Engineer: The target is a nuclear transport factor 2 family protein from Actinomycetes, or possibly one domain of it: MSNDNIILRGAASDALSGWTDLWNGELAKAEAICTPDVRIHFGGRTIGEAGDQVSTPSDLAGLIATFRATRPGLLYRVVEAYATADWGYSVWDATMGELHVGGIDTFHFTDGRIAHVYSVTAERPMSTSRRPPGGPG

The starting binder is a nanobody: EVQLVESGGGLVQAGGSLRLSCVASGINLRNHWIAWYRQPPGNERDWVATIFKTSIMYADSVKGRFTVSRDNAKNTLYLQMNSLEPEDTATYYCWDFKNDIWGQGTLVTVSS

Co-folded model of the target and the binder:
């Protein structure tokens, strides 16, 4: 794990950024950032069952398109993210009207592309109303 | 080559039922995200329901009243609409996400 965890920031970081874009409606990103046999592991009951059946980037784009069709105004934003060559994570918030929740995704990469995602959605935002002193944010 | 053809629309009284069909050619419906949309007169198309393999999702406005099913042997998607209300009046379309192909639509009119 040692040297591999430091090396690949470009492709995996681009994939992580693209993941947020994808969930915000840039559906073409699915093909660009995922392996051809991508697998999705969502912890929620309804979306989890649909996610279990995703086996290609096109399947993933269809899931996301469907999810967004029921949720006008849905917006994801990253709170914290990190990636190595082999894995990464993203802590995120999602808003839709008065709804404000957060979650955590973890990623396994193959050649800089997302091969597996594990995701859980929390009942509360992952960002806080308080930020550390001195940080620009 | 990919075609979707809806049928089964018509005039029905409020509280009644109707079953729509969407027959596909050029694709295997089981392997595609297929959706029912509807367009009320003078309005935008609204999402109704989506099926992908064994997963089915519904708009809140139709949950409990509408049921999607698929006959894989006939490559046909069904929309069973129960407890119809005048606000369900619309042209109903099926849509294949992957190819971005729409059917021609079938008109459902619900009279009060």
């Amino acid at each position: 794990m040692s040297n591999d965890n430091i090396i690949l920031r470009g492709a995996a970081s681009d994939a992580l950024s693209g993941w947020t874009d994808l969930w915000n409606g840039e559906l073409a990103k699915a093909e660009a950032i995922c392996t051809p046999d991508v697998r999705i592991h969502f912890g929620g009951r309804t979306i989890g069952e649909a996610g279990d059946q995703v086996s290609t980037p096109s399947d993933l784009a269809g899931l996301i398109a469907t999810f967004r069709a029921t949720r006008p105004g849905l917006l994801y934003r990253v709170v914290e993210a990190y990636a190595t060559a082999d894995w990464g994570y993203s802590v995120w918030d999602a808003t839709m009207g008065e709804l404000h929740v957060g979650g955590i995704d973890t990623f396994h990469f193959t050649d800089g592309r997302i091969a597996h995602v594990y995701s859980v959605t929390a009942e509360r935002p992952m960002s806080t109303s308080r930020r550390p002193p001195g940080g620009p944010g | 080559e990919v075609q979707l053809v809806e049928s089964g629309g018509g005039l029905v009284q409020a509280g009644g039922s109707l079953r729509l069909s969407c027959v596909a050619s050029g694709i295997n419906l089981r392997n595609h995200w297929i959706a029912w949309y509807r367009q009320p007169p003078g309005n935008e198309r609204d999402w109704v329901a989506t099926i992908f393999k064994t997963s089915i999702m519904y708009a809140d406005s139709v949950k409990g009243r509408f049921t999607v099913s698929r006959d894989n042997a006939k490559n046909t998607l069904y929309l069973q609409m129960n407890s119809l209300e005048p606000e369900d009046t619309a042209t109903y379309y099926c849509w294949d996400f992957k190819n971005d192909i729409w059917g021609q639509g079938t008109l459902v009119t619900v009279s009060s």

Where do they meet?

Analyst: The structures and outcomes here are all computed, and nothing is measured. Numbering each chain sequentially, the site is mostly helical, centred on the target's Ala50 to Thr70, with Leu27 alongside. The binder's Trp33, in CDR1, covers Asp59, Gly62, Leu63 and Thr66 and hydrogen-bonds to the Asp59 backbone. Its framework Trp47 meets Thr66, Ala69 and Thr70. CDR2 runs along Ala50, Gln53, Asp59 and Thr66, while Phe97 in CDR3 reaches Leu27 and nearby helix residues.

Engineer: What happens with aspartate in place of the binder's Lys53?

Analyst: That lysine lies against the target's Gln53 and hydrogen-bonds to its backbone. Predicted binding is sharply reduced, and the variant has no reliable placement. Aspartate probably fails to replace that bond, being short and unable to donate one, and it brings negative charge near the target's Asp59.

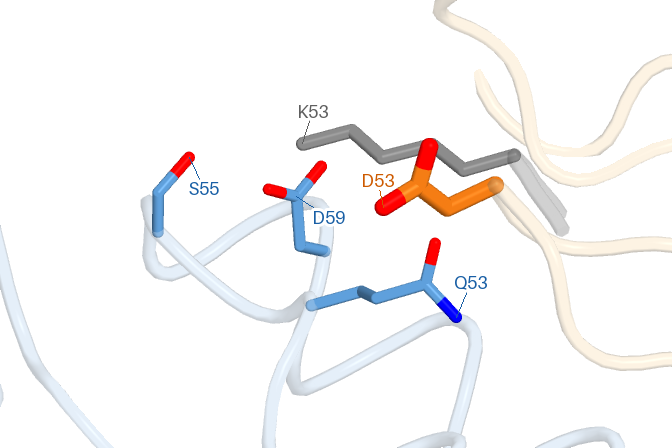
Aspartate in place of Lys53, overlaid on the earlier pose near the target's Gln53, Ser55 and Asp59, with the old side chain gray, the new one orange and target residues blue. Here and below, any dashes link polar atoms that lie close in one sampled model; a bond that most other predictions lack is treated as absent in the text.

Engineer: And phenylalanine in place of Met57, also in CDR2?

Analyst: The methionine rests on the target's Thr66. With this change the modelled interface improves. The ring keeps Thr66 and adds Ala50, so a broad, rigid side chain seems to bridge their methyl groups better than a flexible one. This variant becomes the incumbent, the design that further changes build on and are compared with.

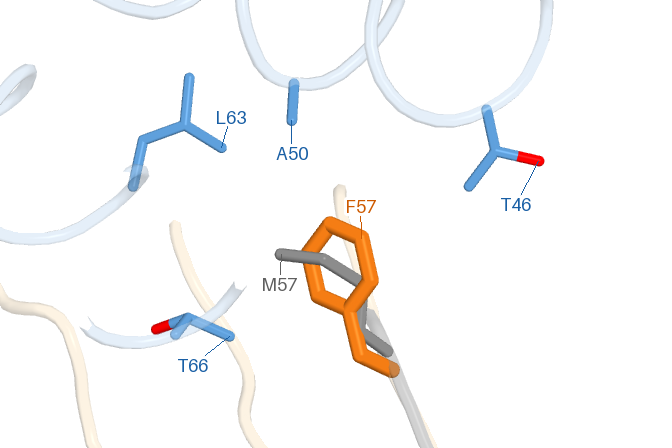
Phenylalanine in place of Met57, with the target's Thr46, Ala50, Leu63 and Thr66.

Engineer: What about alanine in place of its neighbour, Ile56?

Analyst: The isoleucine has no lasting contact with the target. The change is predicted to be deleterious, so Ile56 stays. Alanine makes no steady contact either, which leaves the result unexplained by the interface; the larger side chain may help support CDR2.

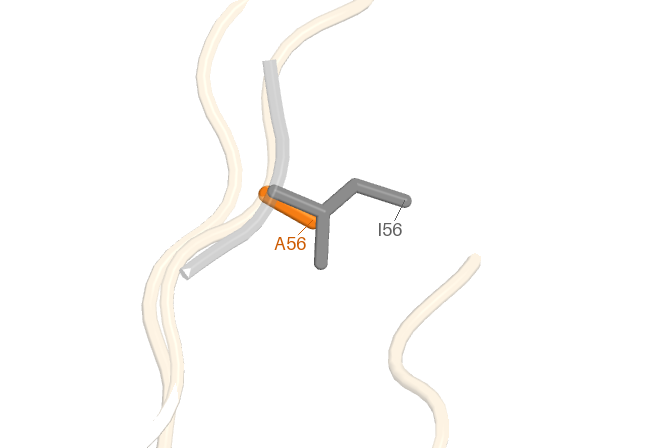
Alanine in place of Ile56, with no target residue close enough to draw.

Engineer: Over in CDR3, how does valine fare in place of Phe97?

Analyst: The ring spans the target's Leu27, Ala61, Gly62 and Ala65. Valine is predicted to weaken binding greatly. It retains only Gly62, apparently too short to cover this nonpolar patch. Elsewhere the binder's Trp33 regains a close contact with Asp59 and its Lys98 meets the target's Ser58, but these do not compensate.

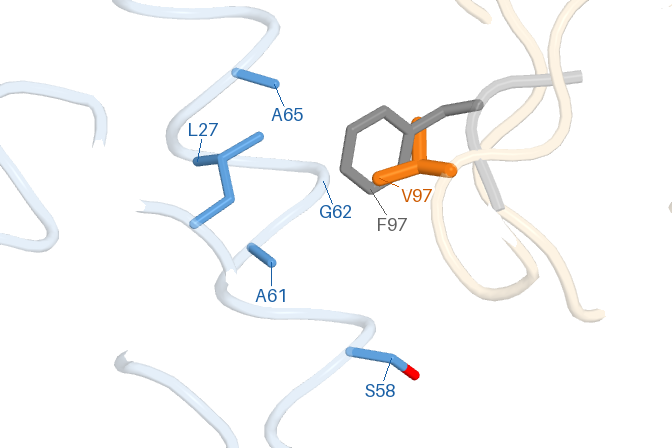
Valine in place of Phe97, with the target's Leu27, Ser58, Ala61, Gly62 and Ala65.

Engineer: Suppose the binder has tyrosine in place of Ser55.

Analyst: In the incumbent, this CDR2 serine sits against the target's Ala50 and hydrogen-bonds to Gln53. The modelled interface deteriorates badly, with no dependable binding arrangement. Tyrosine has a hydroxyl too, but at the far end of a ring that probably cannot fit where serine does.

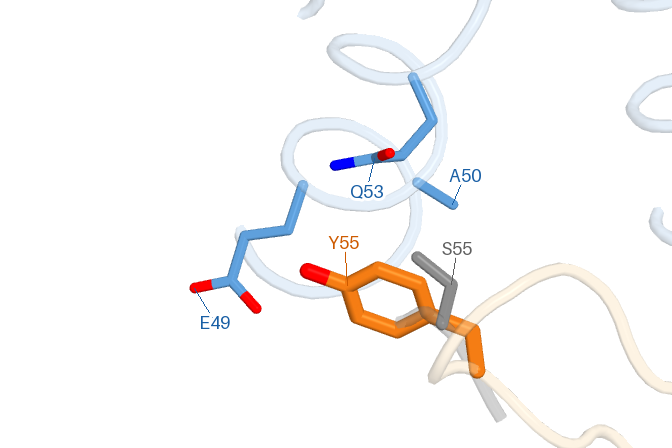
Tyrosine in place of the binder's Ser55, with the target's Glu49, Ala50 and Gln53.

Engineer: What does leucine do in place of Phe97?

Analyst: It replaces the ring lying over Leu27, Ala61, Gly62 and Ala65. Predicted binding is reduced, though less severely than with valine. Leucine also touches only Gly62, so the contacts don't explain the gap between them. Both suggest that nonpolar character is insufficient without the ring's reach.

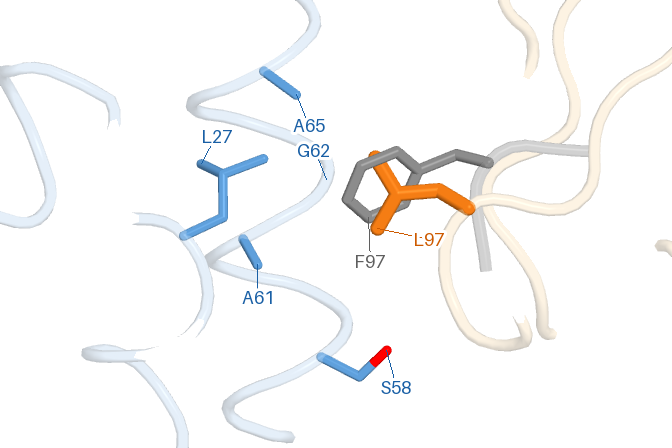
Leucine in place of Phe97, with the target's Leu27, Ser58, Ala61, Gly62 and Ala65.

Engineer: And glutamate in place of Phe97?

Analyst: That puts a charge where the ring meets the same patch around Leu27. It is predicted to be strongly deleterious, and the binder's position becomes uncertain. A carboxylate there would likely give up water without finding a polar partner. Phe97 stays.

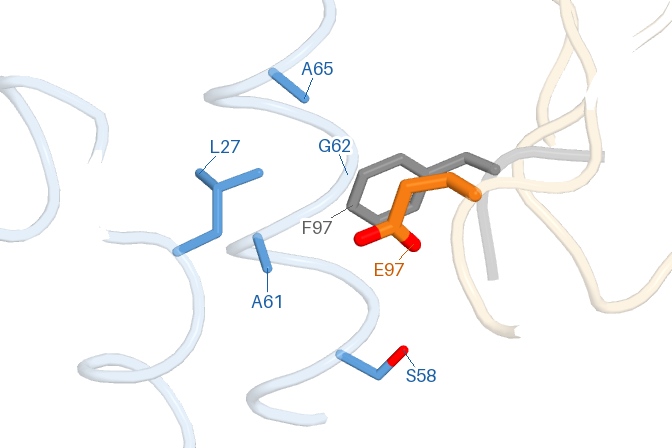
Glutamate in place of Phe97, with the target's Leu27, Ser58, Ala61, Gly62 and Ala65.

Engineer: How about arginine in place of the incumbent's Phe57?

Analyst: That phenylalanine bridges the target's Ala50 and Thr66. Arginine is predicted to diminish binding drastically, and no convincing complex emerges. It has the length, but its charged tip is presumably a poor match for a surface of methyl groups.

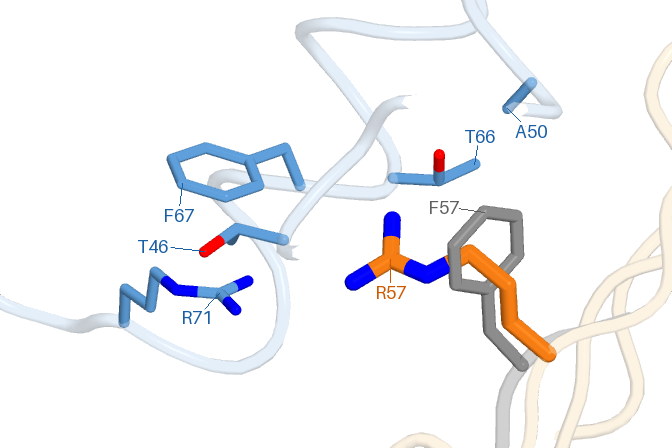
Arginine in place of Phe57, with the target's Thr46, Ala50, Thr66, Phe67 and Arg71.

Engineer: Then leucine in place of Phe57?

Analyst: Again the ring across Ala50 and Thr66 is removed, and the modelled interface deteriorates. Leucine holds Thr66 but misses Ala50, as the original methionine does. Reaching both seems to be the advantage of phenylalanine, which is kept.

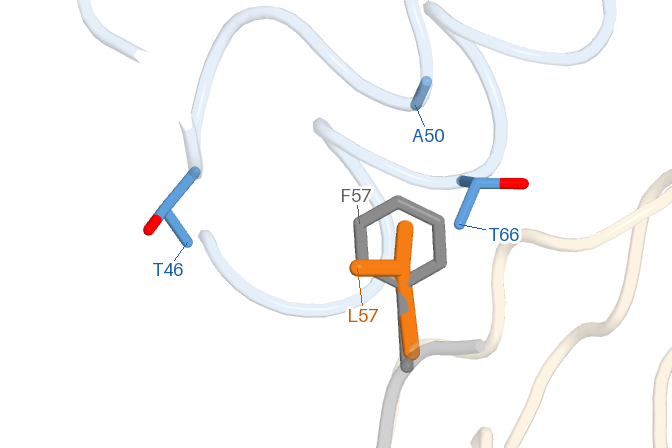
Leucine in place of Phe57, with the target's Thr46, Ala50 and Thr66.

Engineer: What comes of isoleucine in place of Phe52?

Analyst: This CDR2 ring leans on the target's Gln53 and Asp59. Predicted binding is heavily reduced, leaving no trustworthy pose. A flat aromatic face can lie along polar side chains, and branched isoleucine may be unable to reproduce that fit.

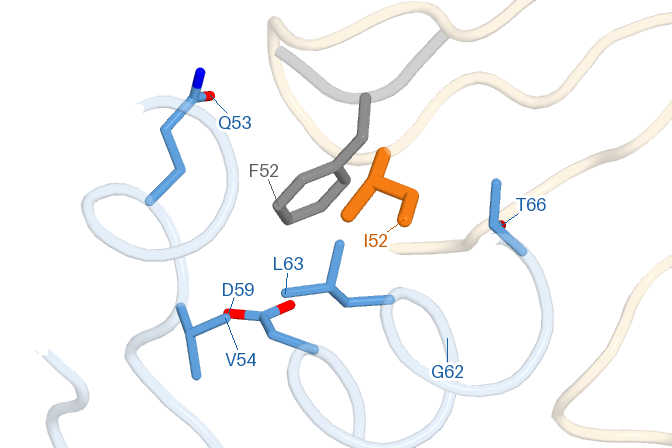
Isoleucine in place of Phe52, with the target's Gln53, Val54, Asp59, Gly62, Leu63 and Thr66.

Engineer: And tryptophan in place of the binder's Ser55?

Analyst: The serine contributes its Ala50 contact and its hydrogen bond to Gln53. The change is predicted to weaken binding severely, and the nanobody has no well-defined seat on the target. As with tyrosine, crowding and the loss of a well-placed hydroxyl are plausible causes.

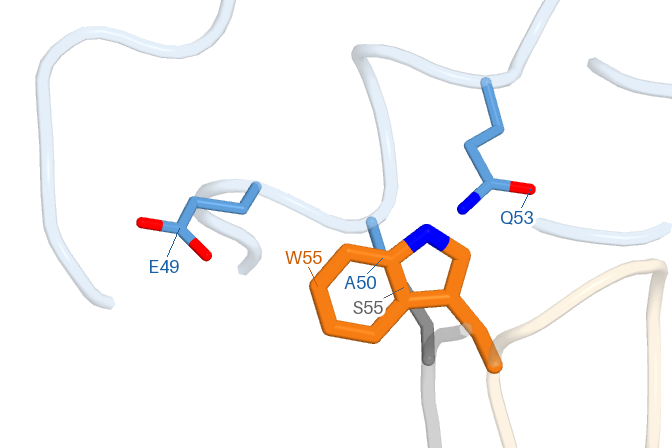
Tryptophan in place of the binder's Ser55, with the target's Glu49, Ala50 and Gln53.

Engineer: Moving to CDR1, what about arginine in place of Trp33?

Analyst: In the incumbent, the indole covers the target's Gly62, Leu63 and Thr66 and hydrogen-bonds to the Asp59 backbone. The modelled interface deteriorates sharply, with no credible docking. Arginine can donate hydrogen bonds, but it probably cannot replace a broad ring lying close to the helix, where glycine leaves room.

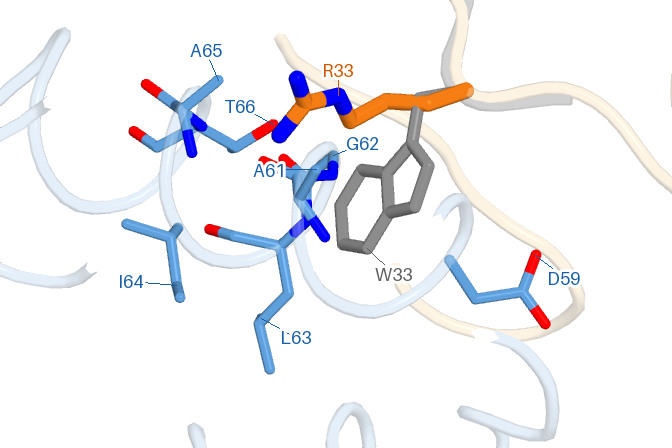
Arginine in place of Trp33, overlaid on the incumbent's pose near the target's Asp59, Gly62, Leu63 and Thr66.

Engineer: How does aspartate do in place of the binder's Ser55?

Analyst: It takes the spot where serine meets Ala50 and bonds to Gln53. This is predicted to be highly deleterious, and the pose is unresolved. Aspartate is fairly small, so bulk is unlikely to be the whole story. Its charge may clash with the target's nearby Glu49, and all the replacements tried lose serine's short, neutral hydroxyl. The serine remains.

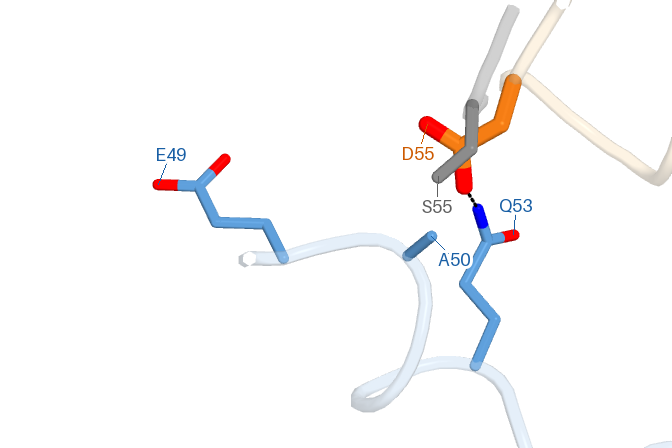
Aspartate in place of the binder's Ser55, with the target's Glu49, Ala50 and Gln53.

Engineer: What about tyrosine in place of Arg30?

Analyst: This CDR1 arginine makes no persistent contact with the target. The change is predicted to boost binding, and the variant takes over as incumbent. Tyrosine has no steady contact either, so the contacts offer no explanation. An effect on loop shape is possible, but that is conjecture.

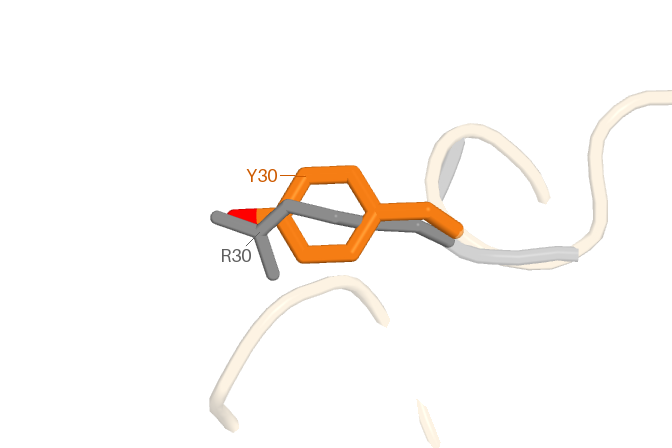
Tyrosine in place of Arg30, with no target residue near enough to show.

Engineer: And serine in place of Thr50?

Analyst: The binder's Thr50, in CDR2, touches the target's Thr66. Predicted binding is improved, making this the new incumbent. Serine keeps that contact, and the binder's Trp33 now also lies against Asp59. Removing a methyl group may let the indole settle better, although the same contact appears in the starting design, so it is an incomplete explanation.

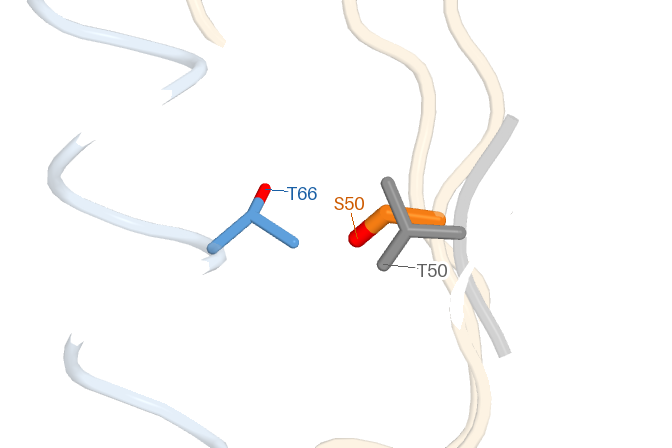
Serine in place of Thr50, with the target's Thr66.

Engineer: What happens with glycine in place of Phe52?

Analyst: That removes the side chain resting against the target's Gln53 and Asp59. It is predicted to diminish binding greatly, and the variant cannot be placed with confidence. Glycine likely leaves a gap and may loosen CDR2. Together with isoleucine, it suggests that the ring's shape matters.

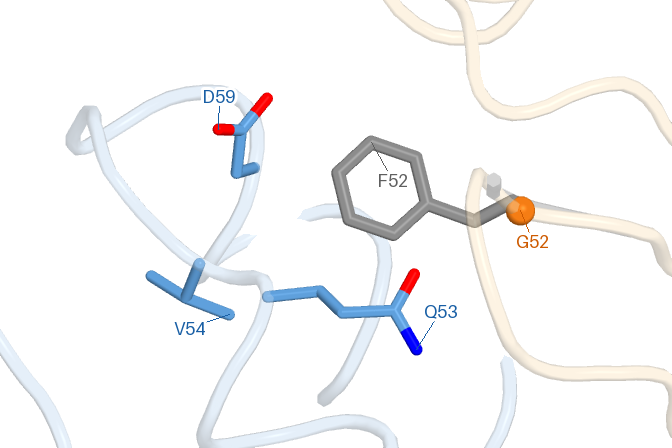
Glycine in place of Phe52, overlaid on the incumbent's pose near the target's Gln53, Val54 and Asp59.

Engineer: Which design comes out best overall?

Analyst: The one carrying tyrosine in place of Arg30, serine in place of Thr50 and phenylalanine in place of Met57. Its predicted binding is greatly improved over the start, and its interface is modelled with confidence.

Its sequence is: EVQLVESGGGLVQAGGSLRLSCVASGINLYNHWIAWYRQPPGNERDWVASIFKTSIFYADSVKGRFTVSRDNAKNTLYLQMNSLEPEDTATYYCWDFKNDIWGQGTLVTVSS

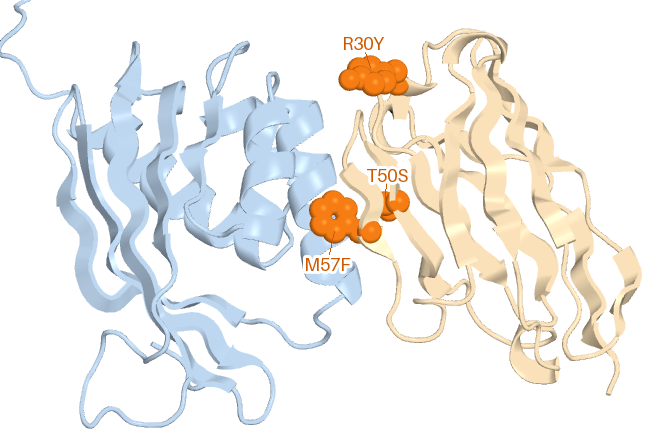
The whole final complex, with the target pale blue, the binder pale orange and side chains that differ from the start as orange spheres.

Engineer: So what does this target want from a binder?

Analyst: The predictions favor aromatic rings laid across its helical surface: the binder's Trp33 over Gly62 and Leu63, Phe52 against Gln53 and Asp59, Phe57 bridging Ala50 and Thr66, and Phe97 reaching Leu27, Ala61 and Ala65. Trp47 adds contact with Ala69 and Thr70, though no variant tests it.

Around the target's Gln53, they favor hydrogen bonding from the binder's Lys53 and Ser55, joined by the untested Thr54. Small serine suits binder position 50, while Tyr30 and Ile56 are preferred for reasons the contacts don't reveal. They argue against aliphatic or charged substitutes for the tested rings, glycine at 52, bulk at 55, and aspartate at 53 or 55, close to the target's own acidic residues.